Engineer: The target is UPF0235 protein KKH43_03895, from Bacteria candidate phyla.

Target sequence: MSKDTSALIISVTVIPRAKKQEVIPLSETQYKVKVHDAPEKGKANKEVVRLLADYFKVNKRNVRIVKGETGRSKIVEVHQ

Starting antibody Fv, numbered sequentially along each chain: VH: QVQLQQSGAELVRPGTSVKISCKASGYTFTDLIIGWVKQRPGHGLEWIGDIVAQRGLINYNEKFKGKATLTADTSSSTAYMQLSSLTSEDSAVYFCATSYNFRKYWGQGTTLTVSS VL: DIQMTQSSSSFSVSLGDRTTITCKASEDIDLFLAWFQQKPGNAPRLLISGASSRQTGVPSRFSGSGSGKDYTLSITSLQTEDVATYYCQQVFNLSLTFGGGTKLEIK

All structures and binding outcomes here are computed rather than measured.

How does heavy-chain p.Ile33Lys with light-chain p.Ser52Gln/p.Ser53Asn fare?

Analyst: Heavy-chain Ile33 rests against target Ser27 and Glu28. Light-chain Ser52 hydrogen-bonds through its backbone to target Ser2 and Lys3, while light-chain Ser53 grazes target Lys3, Thr5 and Ala7. The candidate is a far poorer predicted binder. It has no reliable pose, and no single substitution can be blamed.

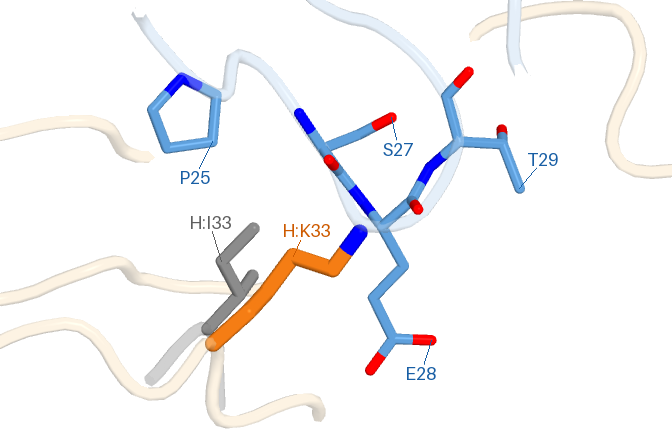
Heavy-chain p.Ile33Lys overlaid on the parent's pose, with the old side chain gray, the new one orange, and target Pro25, Ser27, Glu28 and Thr29 blue. These views use one predicted model apiece and draw its polar contacts as dashes; a bond that most other predictions lack is treated as absent in the text.

Engineer: What about heavy-chain p.Arg55Tyr?

Analyst: The arginine forms a salt bridge with target Glu22 and lies against target Ile24. Tyrosine makes a much poorer predicted binder, with no dependable placement. Losing the charge pair is the likely cause.

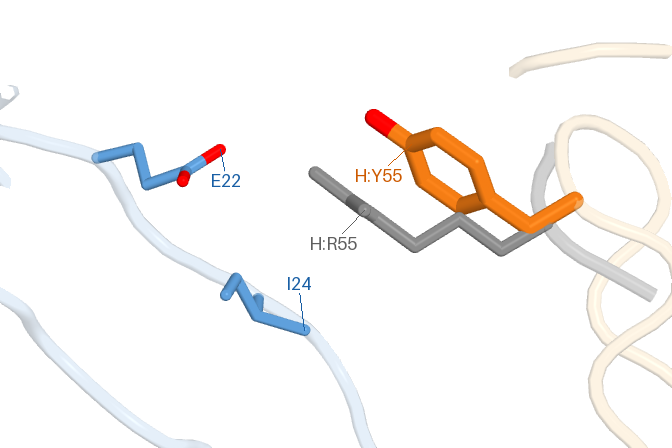
Heavy-chain p.Arg55Tyr overlaid on the parent's pose, beside target Glu22 and Ile24.

Engineer: And heavy-chain p.Ala97Gly with light-chain p.Phe32Trp/p.Gly50Arg?

Analyst: Heavy-chain Ala97 has no consistent contact. Light-chain Phe32 covers target Ile9, Ile10, Ser11, Thr29 and Ile75, and light-chain Gly50 brushes that same Ile9. This is a far poorer predicted binder. Its pose is uncertain, though larger side chains may crowd that patch.

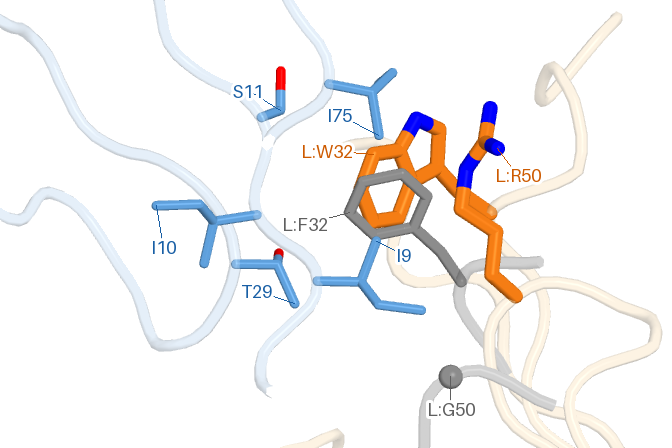
Light-chain p.Phe32Trp/p.Gly50Arg with target Ile9, Ile10, Ser11, Thr29 and Ile75.

Engineer: What does heavy-chain p.Asn101Ser do?

Analyst: The asparagine only skims target Gln80. The candidate is a much poorer predicted binder and lacks a trustworthy pose. So faint a contact doesn't explain that; perhaps asparagine helps shape CDR-H3.

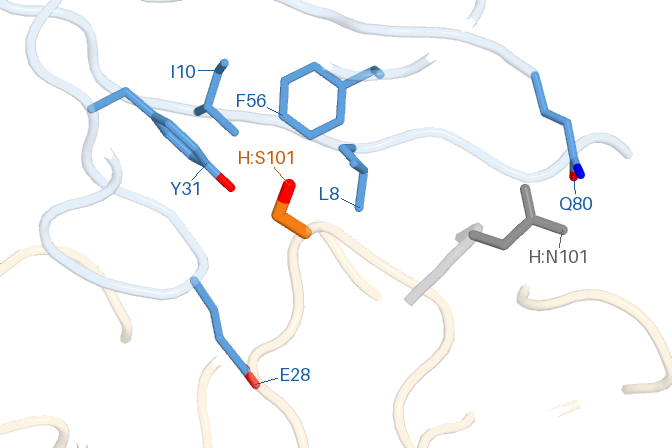
Heavy-chain p.Asn101Ser overlaid on the parent's pose, near target Leu8, Glu28 and Gln80.

Engineer: How about light-chain p.Phe32Ile?

Analyst: That ring spans the patch from target Ile9 to Ile75. Isoleucine gives a poorer predicted binder. It keeps target Ile9, Ile10 and Thr29 but loses Ser11 and Ile75, and heavy-chain Ile33 slips off target Glu28. A smaller, branched side chain probably cannot cover this largely hydrophobic strand surface.

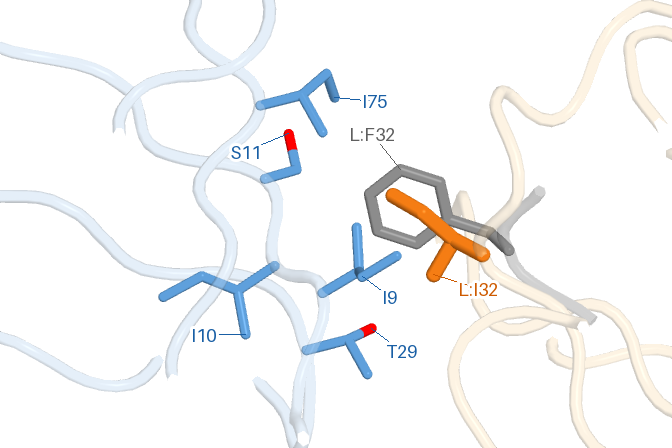
Light-chain p.Phe32Ile with target Ile9, Ile10, Ser11, Thr29 and Ile75.

Engineer: And heavy-chain p.Tyr27Phe/p.Ala97Leu with light-chain p.Arg54Ser?

Analyst: Heavy-chain Tyr27 grazes target Lys57, and heavy-chain Ala97 has no regular partner. Light-chain Arg54 touches target Ser2, shares a backbone hydrogen bond with target Lys3 and pairs with target Asp4. The result is a poorer predicted binder. The phenylalanine makes no lasting contact, the leucine brushes target Glu28, and the serine merely skims target Asp4 and Thr5. A looser hold on the target's N-terminus may contribute.

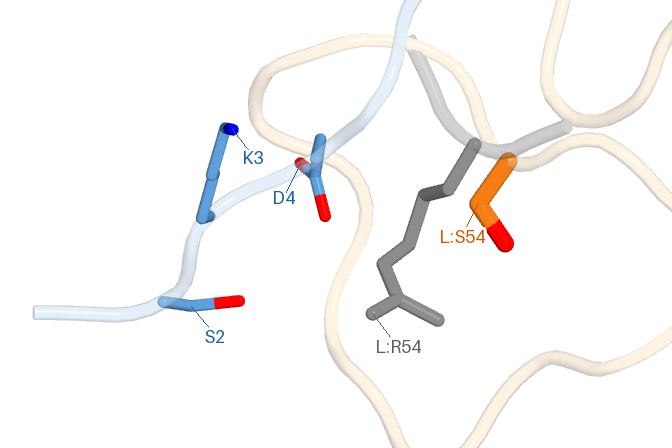
Light-chain p.Arg54Ser with target Ser2, Lys3 and Asp4.

Engineer: What happens with heavy-chain p.Leu32Pro?

Analyst: This CDR-H1 leucine has no stable contact with the target. Proline yields a better predicted binder, which replaces the starting design as the parent. It has no stable contact either, so contacts don't explain the gain. Its ring restricts the backbone and might steady the loop.

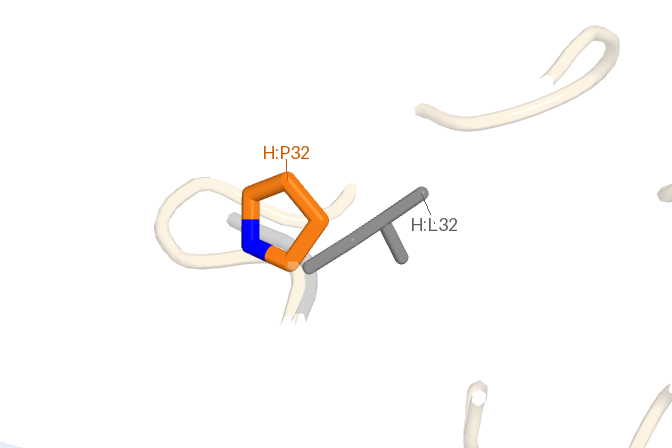
Heavy-chain p.Leu32Pro, with no target residue near enough to show.

Engineer: How does heavy-chain p.Arg55Lys with light-chain p.Ser53Trp/p.Val91Tyr compare?

Analyst: In this parent, heavy-chain Arg55 pairs with target Glu22 and touches target Ile24 and Pro25. Light-chain Ser53 hydrogen-bonds to the backbone of target Thr5 and Ala7. Light-chain Val91 meets target Thr29 through packing and a backbone hydrogen bond. The candidate is a far poorer predicted binder, without a settled pose. Bulky rings may not fit, or lysine may lack arginine's reach.

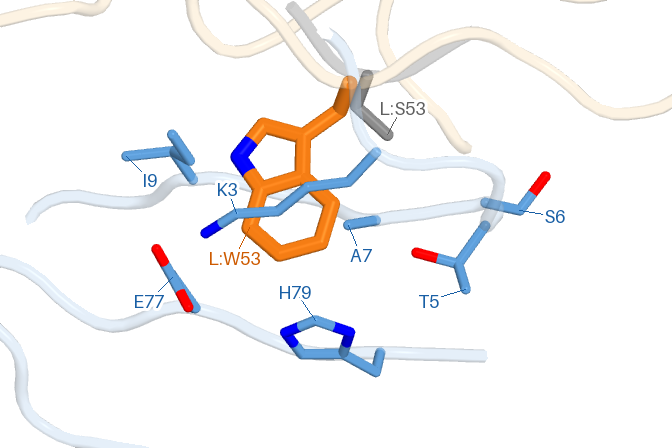
Light-chain p.Ser53Trp near target Thr5, Ser6, Ala7 and Ile9.

Engineer: What about heavy-chain p.Leu57Ile with light-chain p.Gly50Gln/p.Leu94Thr?

Analyst: Heavy-chain Leu57 sits on target Leu26, light-chain Gly50 brushes target Ile9, and light-chain Leu94 leans on target Gln30. Together the substitutions make a poorer predicted binder. The isoleucine keeps its contact, while the threonine only grazes target Ser27 and Gln30. The glutamine lies along target Ala7 to Ile9, bonding to the alanine's backbone. However, light-chain Phe32, Ser53 and Phe92 lose contacts with target Ser11, Thr5 and Gln30 respectively, which may outweigh those gains.

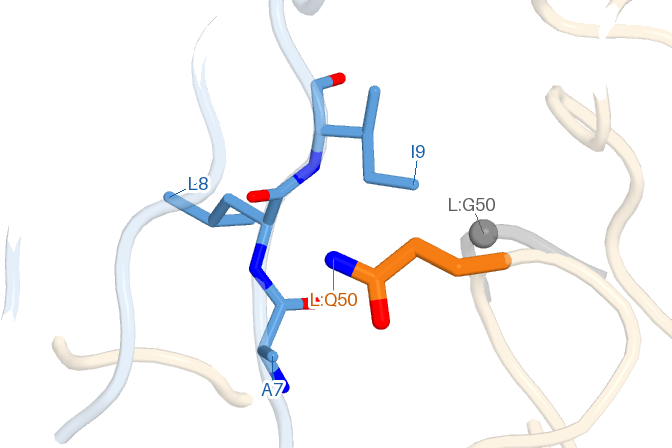
Light-chain p.Gly50Gln with target Ala7, Leu8 and Ile9.

Engineer: And heavy-chain p.Phe29Ala?

Analyst: The phenylalanine makes no persistent target contact. The candidate is about as good a predicted binder as the parent, which stays. Alanine doesn't engage the target either, probably why little changes, although heavy-chain Asp31 gains a hydrogen bond to target Tyr55.

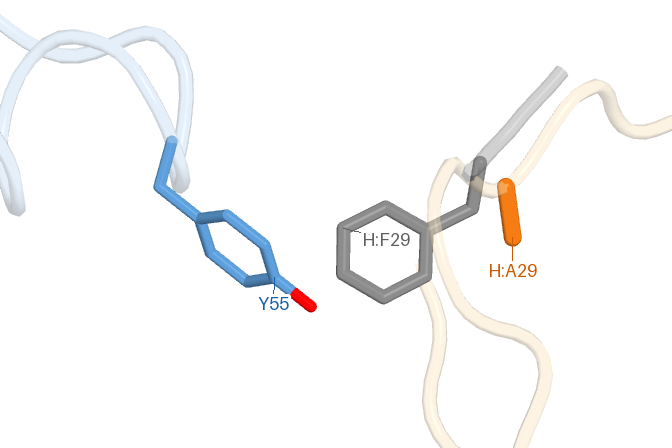
Heavy-chain p.Phe29Ala with target Tyr55.

Engineer: What comes of heavy-chain p.Ile33Val/p.Leu57Ile with light-chain p.Val91Thr?

Analyst: Heavy-chain Ile33 touches target Ser27 and Glu28, heavy-chain Leu57 meets target Leu26, and light-chain Val91 holds target Thr29. This is a better predicted binder, and all three substitutions carry forward. Each keeps its contacts, and heavy-chain Val52 now reaches target Leu26. Light-chain Ser53 loses its bond to target Thr5, and light-chain Arg54 its bridge to target Asp4. Compact side chains may seat the target's Leu26 to Thr29 loop more snugly, but none earns individual credit.

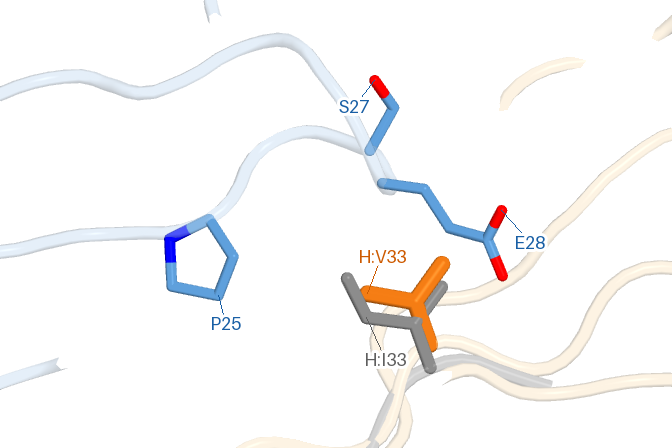
Heavy-chain p.Ile33Val with target Pro25, Ser27 and Glu28.

Engineer: How about heavy-chain p.Arg55Ala?

Analyst: The arginine still bridges to target Glu22 and lies over target Ile24 and Pro25. With alanine, the design is a far poorer predicted binder. The position loses all steady contact, suggesting that arginine's charge and length suit this site.

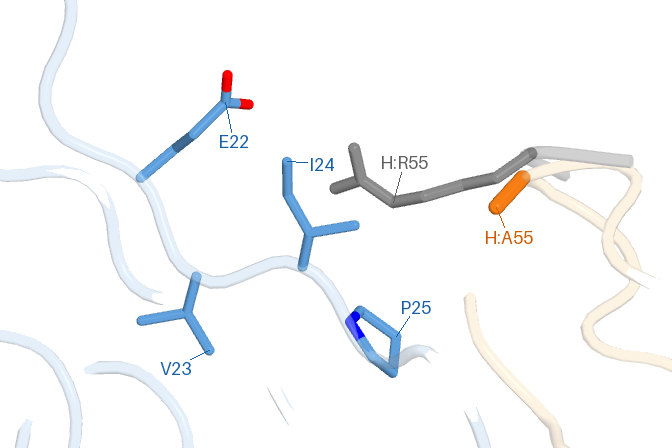
Heavy-chain p.Arg55Ala with target Glu22, Val23, Ile24 and Pro25.

Engineer: And heavy-chain p.Phe102Tyr with light-chain p.Phe32Asp/p.Arg54Lys?

Analyst: Heavy-chain Phe102 nestles among target Ser6, Ala7, Leu8, Val58, Val78, His79 and Gln80. Light-chain Phe32 covers the target's Ile9 patch, and light-chain Arg54 now just skims target Ser2, Thr5 and Ser6. The candidate is a much poorer predicted binder, with no clear pose. Placing a hydroxyl and a charge against hydrophobic surfaces is plausibly costly.

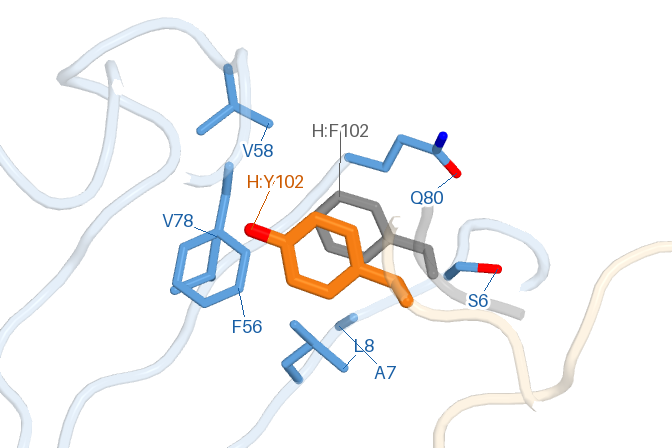
Heavy-chain p.Phe102Tyr overlaid on the parent's pose, among target Leu8, Phe56, Val58 and Val78.

Engineer: What about heavy-chain p.Thr98Tyr/p.Phe102Tyr with light-chain p.Gly50Glu?

Analyst: Heavy-chain Phe102 occupies that pocket, while heavy-chain Thr98 grazes target Glu28 and light-chain Gly50 grazes target Ile9. A far poorer predicted binder results, and it docks differently. Heavy-chain Tyr98 has no lasting contact. Heavy-chain Tyr102 meets target Gly42, Glu69 and Thr70, with hydrogen bonds to target Asn45 and Glu69, and light-chain Glu50 touches target Pro39 and Thr70. The move suggests the original site no longer fits.

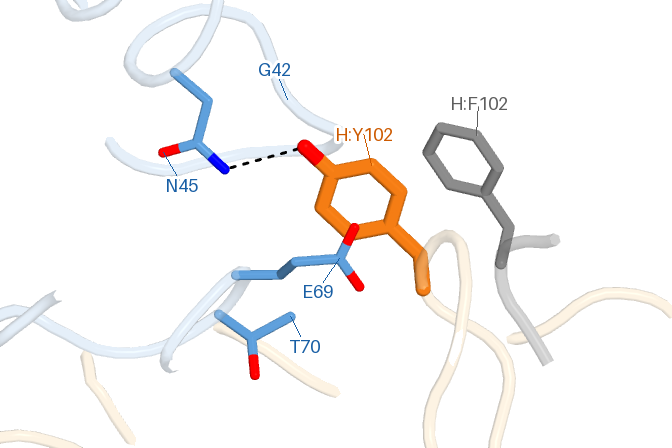
Heavy-chain p.Phe102Tyr, with the parent overlaid on the new pose, near target Gly42, Asn45, Glu69 and Thr70.

Engineer: How does light-chain p.Phe32Leu/p.Gly50Thr/p.Ser52Met fare?

Analyst: The phenylalanine covers the target's Ile9 patch, the glycine brushes it, and the serine now has no regular contact. This candidate is a much poorer predicted binder. Leucine retains only target Ile9, and threonine touches target Leu8 and Ile9. Methionine meets target Met1 and makes backbone bonds to target Ser2 and Lys3, while light-chain Arg54 regains target Asp4. These additions apparently cannot replace the ring's coverage.

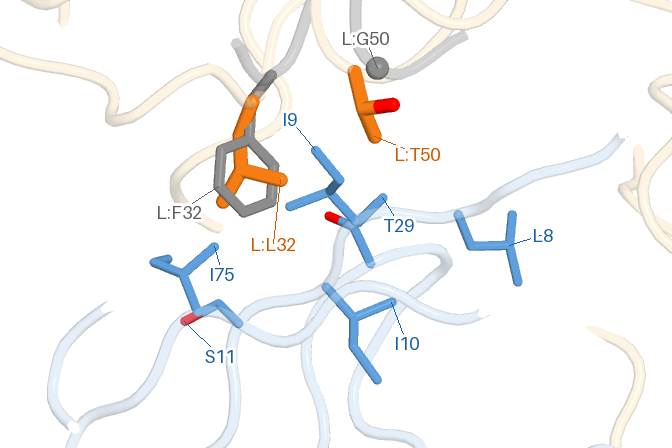
Light-chain p.Phe32Leu/p.Gly50Thr with target Leu8, Ile9, Ile10 and Ile75.

Engineer: And light-chain p.Asp30Ala/p.Thr56Val/p.Thr91Asn?

Analyst: Light-chain Asp30 forms a salt bridge with target Lys67 and touches target Ile75. Light-chain Thr56 hydrogen-bonds to target Ser6, and light-chain Thr91 holds target Thr29. The candidate is a better predicted binder and becomes the parent. Alanine only grazes target Ile9 and Ile75, valine skims target Ser6, and asparagine preserves the packing and backbone bond to target Thr29. Light-chain Arg54 recovers its bridge to target Asp4, and light-chain Leu94 replaces heavy-chain Val52 on target Leu26. Contacts don't clearly explain the gain; perhaps the lost polar interactions hardly repaid the cost of shedding water.

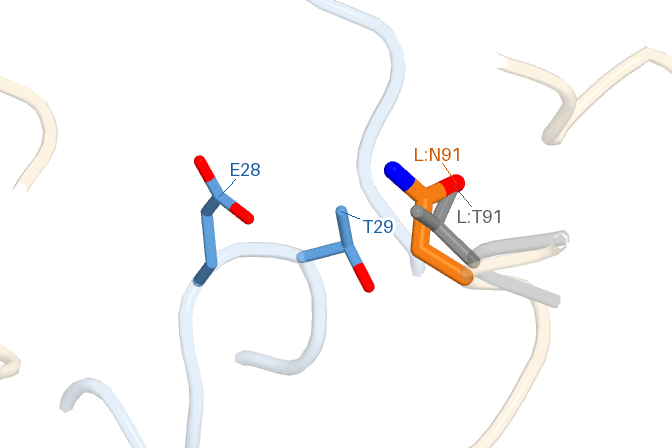
Light-chain p.Thr91Asn with target Glu28 and Thr29.

Engineer: What does heavy-chain p.Phe102Tyr/p.Arg103His/p.Lys104Gln do?

Analyst: The phenylalanine fills its pocket, the arginine has no consistent contact, and the lysine pairs with target Glu28. The substitutions give a poorer predicted binder. Tyrosine keeps only target Ser6, Leu8 and Gln80, histidine stays unengaged, and glutamine just brushes target Glu28. Heavy-chain Asp31 and Val52 gain target Tyr55 and Leu26 respectively, while light-chain Ser49 loses its bond to target Ala7. Reduced pocket contact and the missing salt bridge may both matter.

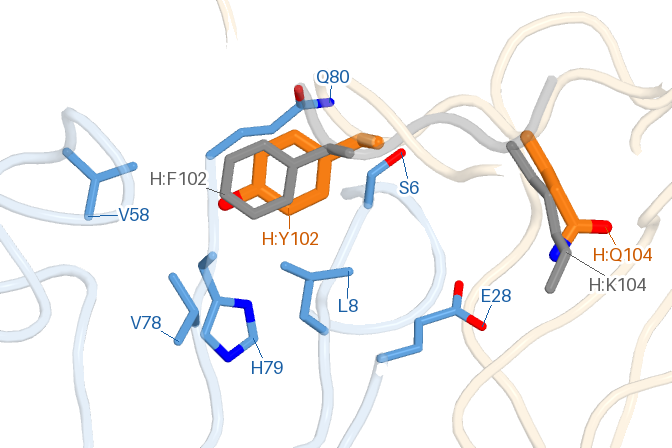
Heavy-chain p.Phe102Tyr/p.Lys104Gln with target Leu8, Glu28, Val58 and Val78.

Engineer: How about heavy-chain p.Asp50Glu with light-chain p.Phe32Trp/p.Asn91Arg?

Analyst: Heavy-chain Asp50 grazes target Ser27, light-chain Phe32 covers its usual patch, and light-chain Asn91 holds target Thr29. This is a poorer predicted binder, so the parent stands. The glutamate touches target Ser27 and bonds to the backbone of target Glu28, but approaches its negative charge. The arginine pairs with that same Glu28, and both it and the tryptophan lose target Thr29. Heavy-chain Val52 takes over target Leu26 from light-chain Leu94, and light-chain Ser49 loses target Ala7. Charge repulsion and the lost hold on target Thr29 are plausible causes.

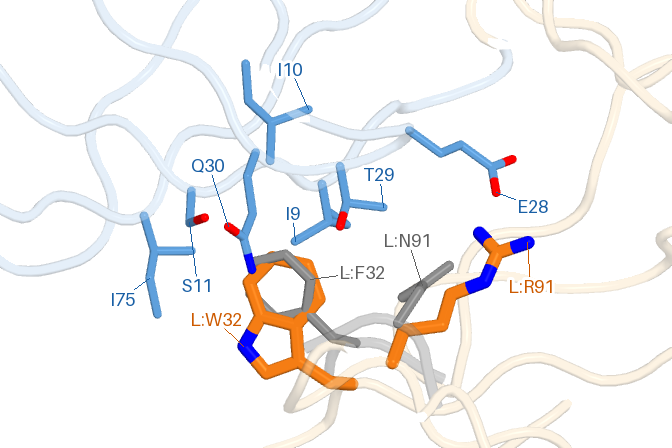
Light-chain p.Phe32Trp/p.Asn91Arg with target Ile9, Glu28, Thr29 and Ile75.

Engineer: Which design is best overall?

Analyst: The one carrying heavy-chain p.Leu32Pro/p.Ile33Val/p.Leu57Ile and light-chain p.Asp30Ala/p.Thr56Val/p.Val91Asn. It is a far better predicted binder than the start, with a confidently modelled interface.

Its sequence: VH: QVQLQQSGAELVRPGTSVKISCKASGYTFTDPVIGWVKQRPGHGLEWIGDIVAQRGIINYNEKFKGKATLTADTSSSTAYMQLSSLTSEDSAVYFCATSYNFRKYWGQGTTLTVSS VL: DIQMTQSSSSFSVSLGDRTTITCKASEDIALFLAWFQQKPGNAPRLLISGASSRQVGVPSRFSGSGSGKDYTLSITSLQTEDVATYYCQQNFNLSLTFGGGTKLEIK

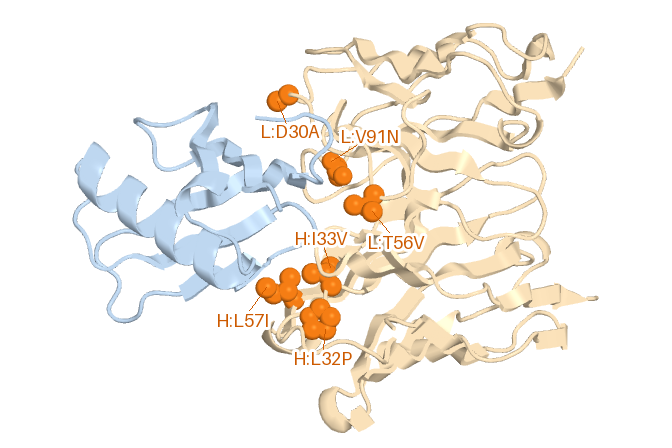
The whole final complex, with the target pale blue, the binder pale orange and side chains that differ from the start as orange spheres.

Engineer: What does this target want from a binder?

Analyst: The predictions favor phenylalanine at heavy-chain 102, among target Leu8, Val58 and Val78, and at light-chain 32, across target Ile9, Ile10 and Ile75. They favor positive partners for the target's glutamates: heavy-chain Arg55 for Glu22 and, less certainly, heavy-chain Lys104 for Glu28. Around the target's Leu26 to Thr29 loop, they prefer modest side chains, with heavy-chain Val33 and Ile57 and light-chain Asn91 each arriving alongside other substitutions. Heavy-chain Pro32 and Asn101 are favored too, possibly for loop shape.

They disfavor replacing heavy-chain Arg55 or shrinking light-chain Phe32. Tyrosine at heavy-chain 102, larger residues in place of light-chain Gly50 and bulky ones at light-chain 91 also look worth avoiding, though that evidence comes only from combined substitutions.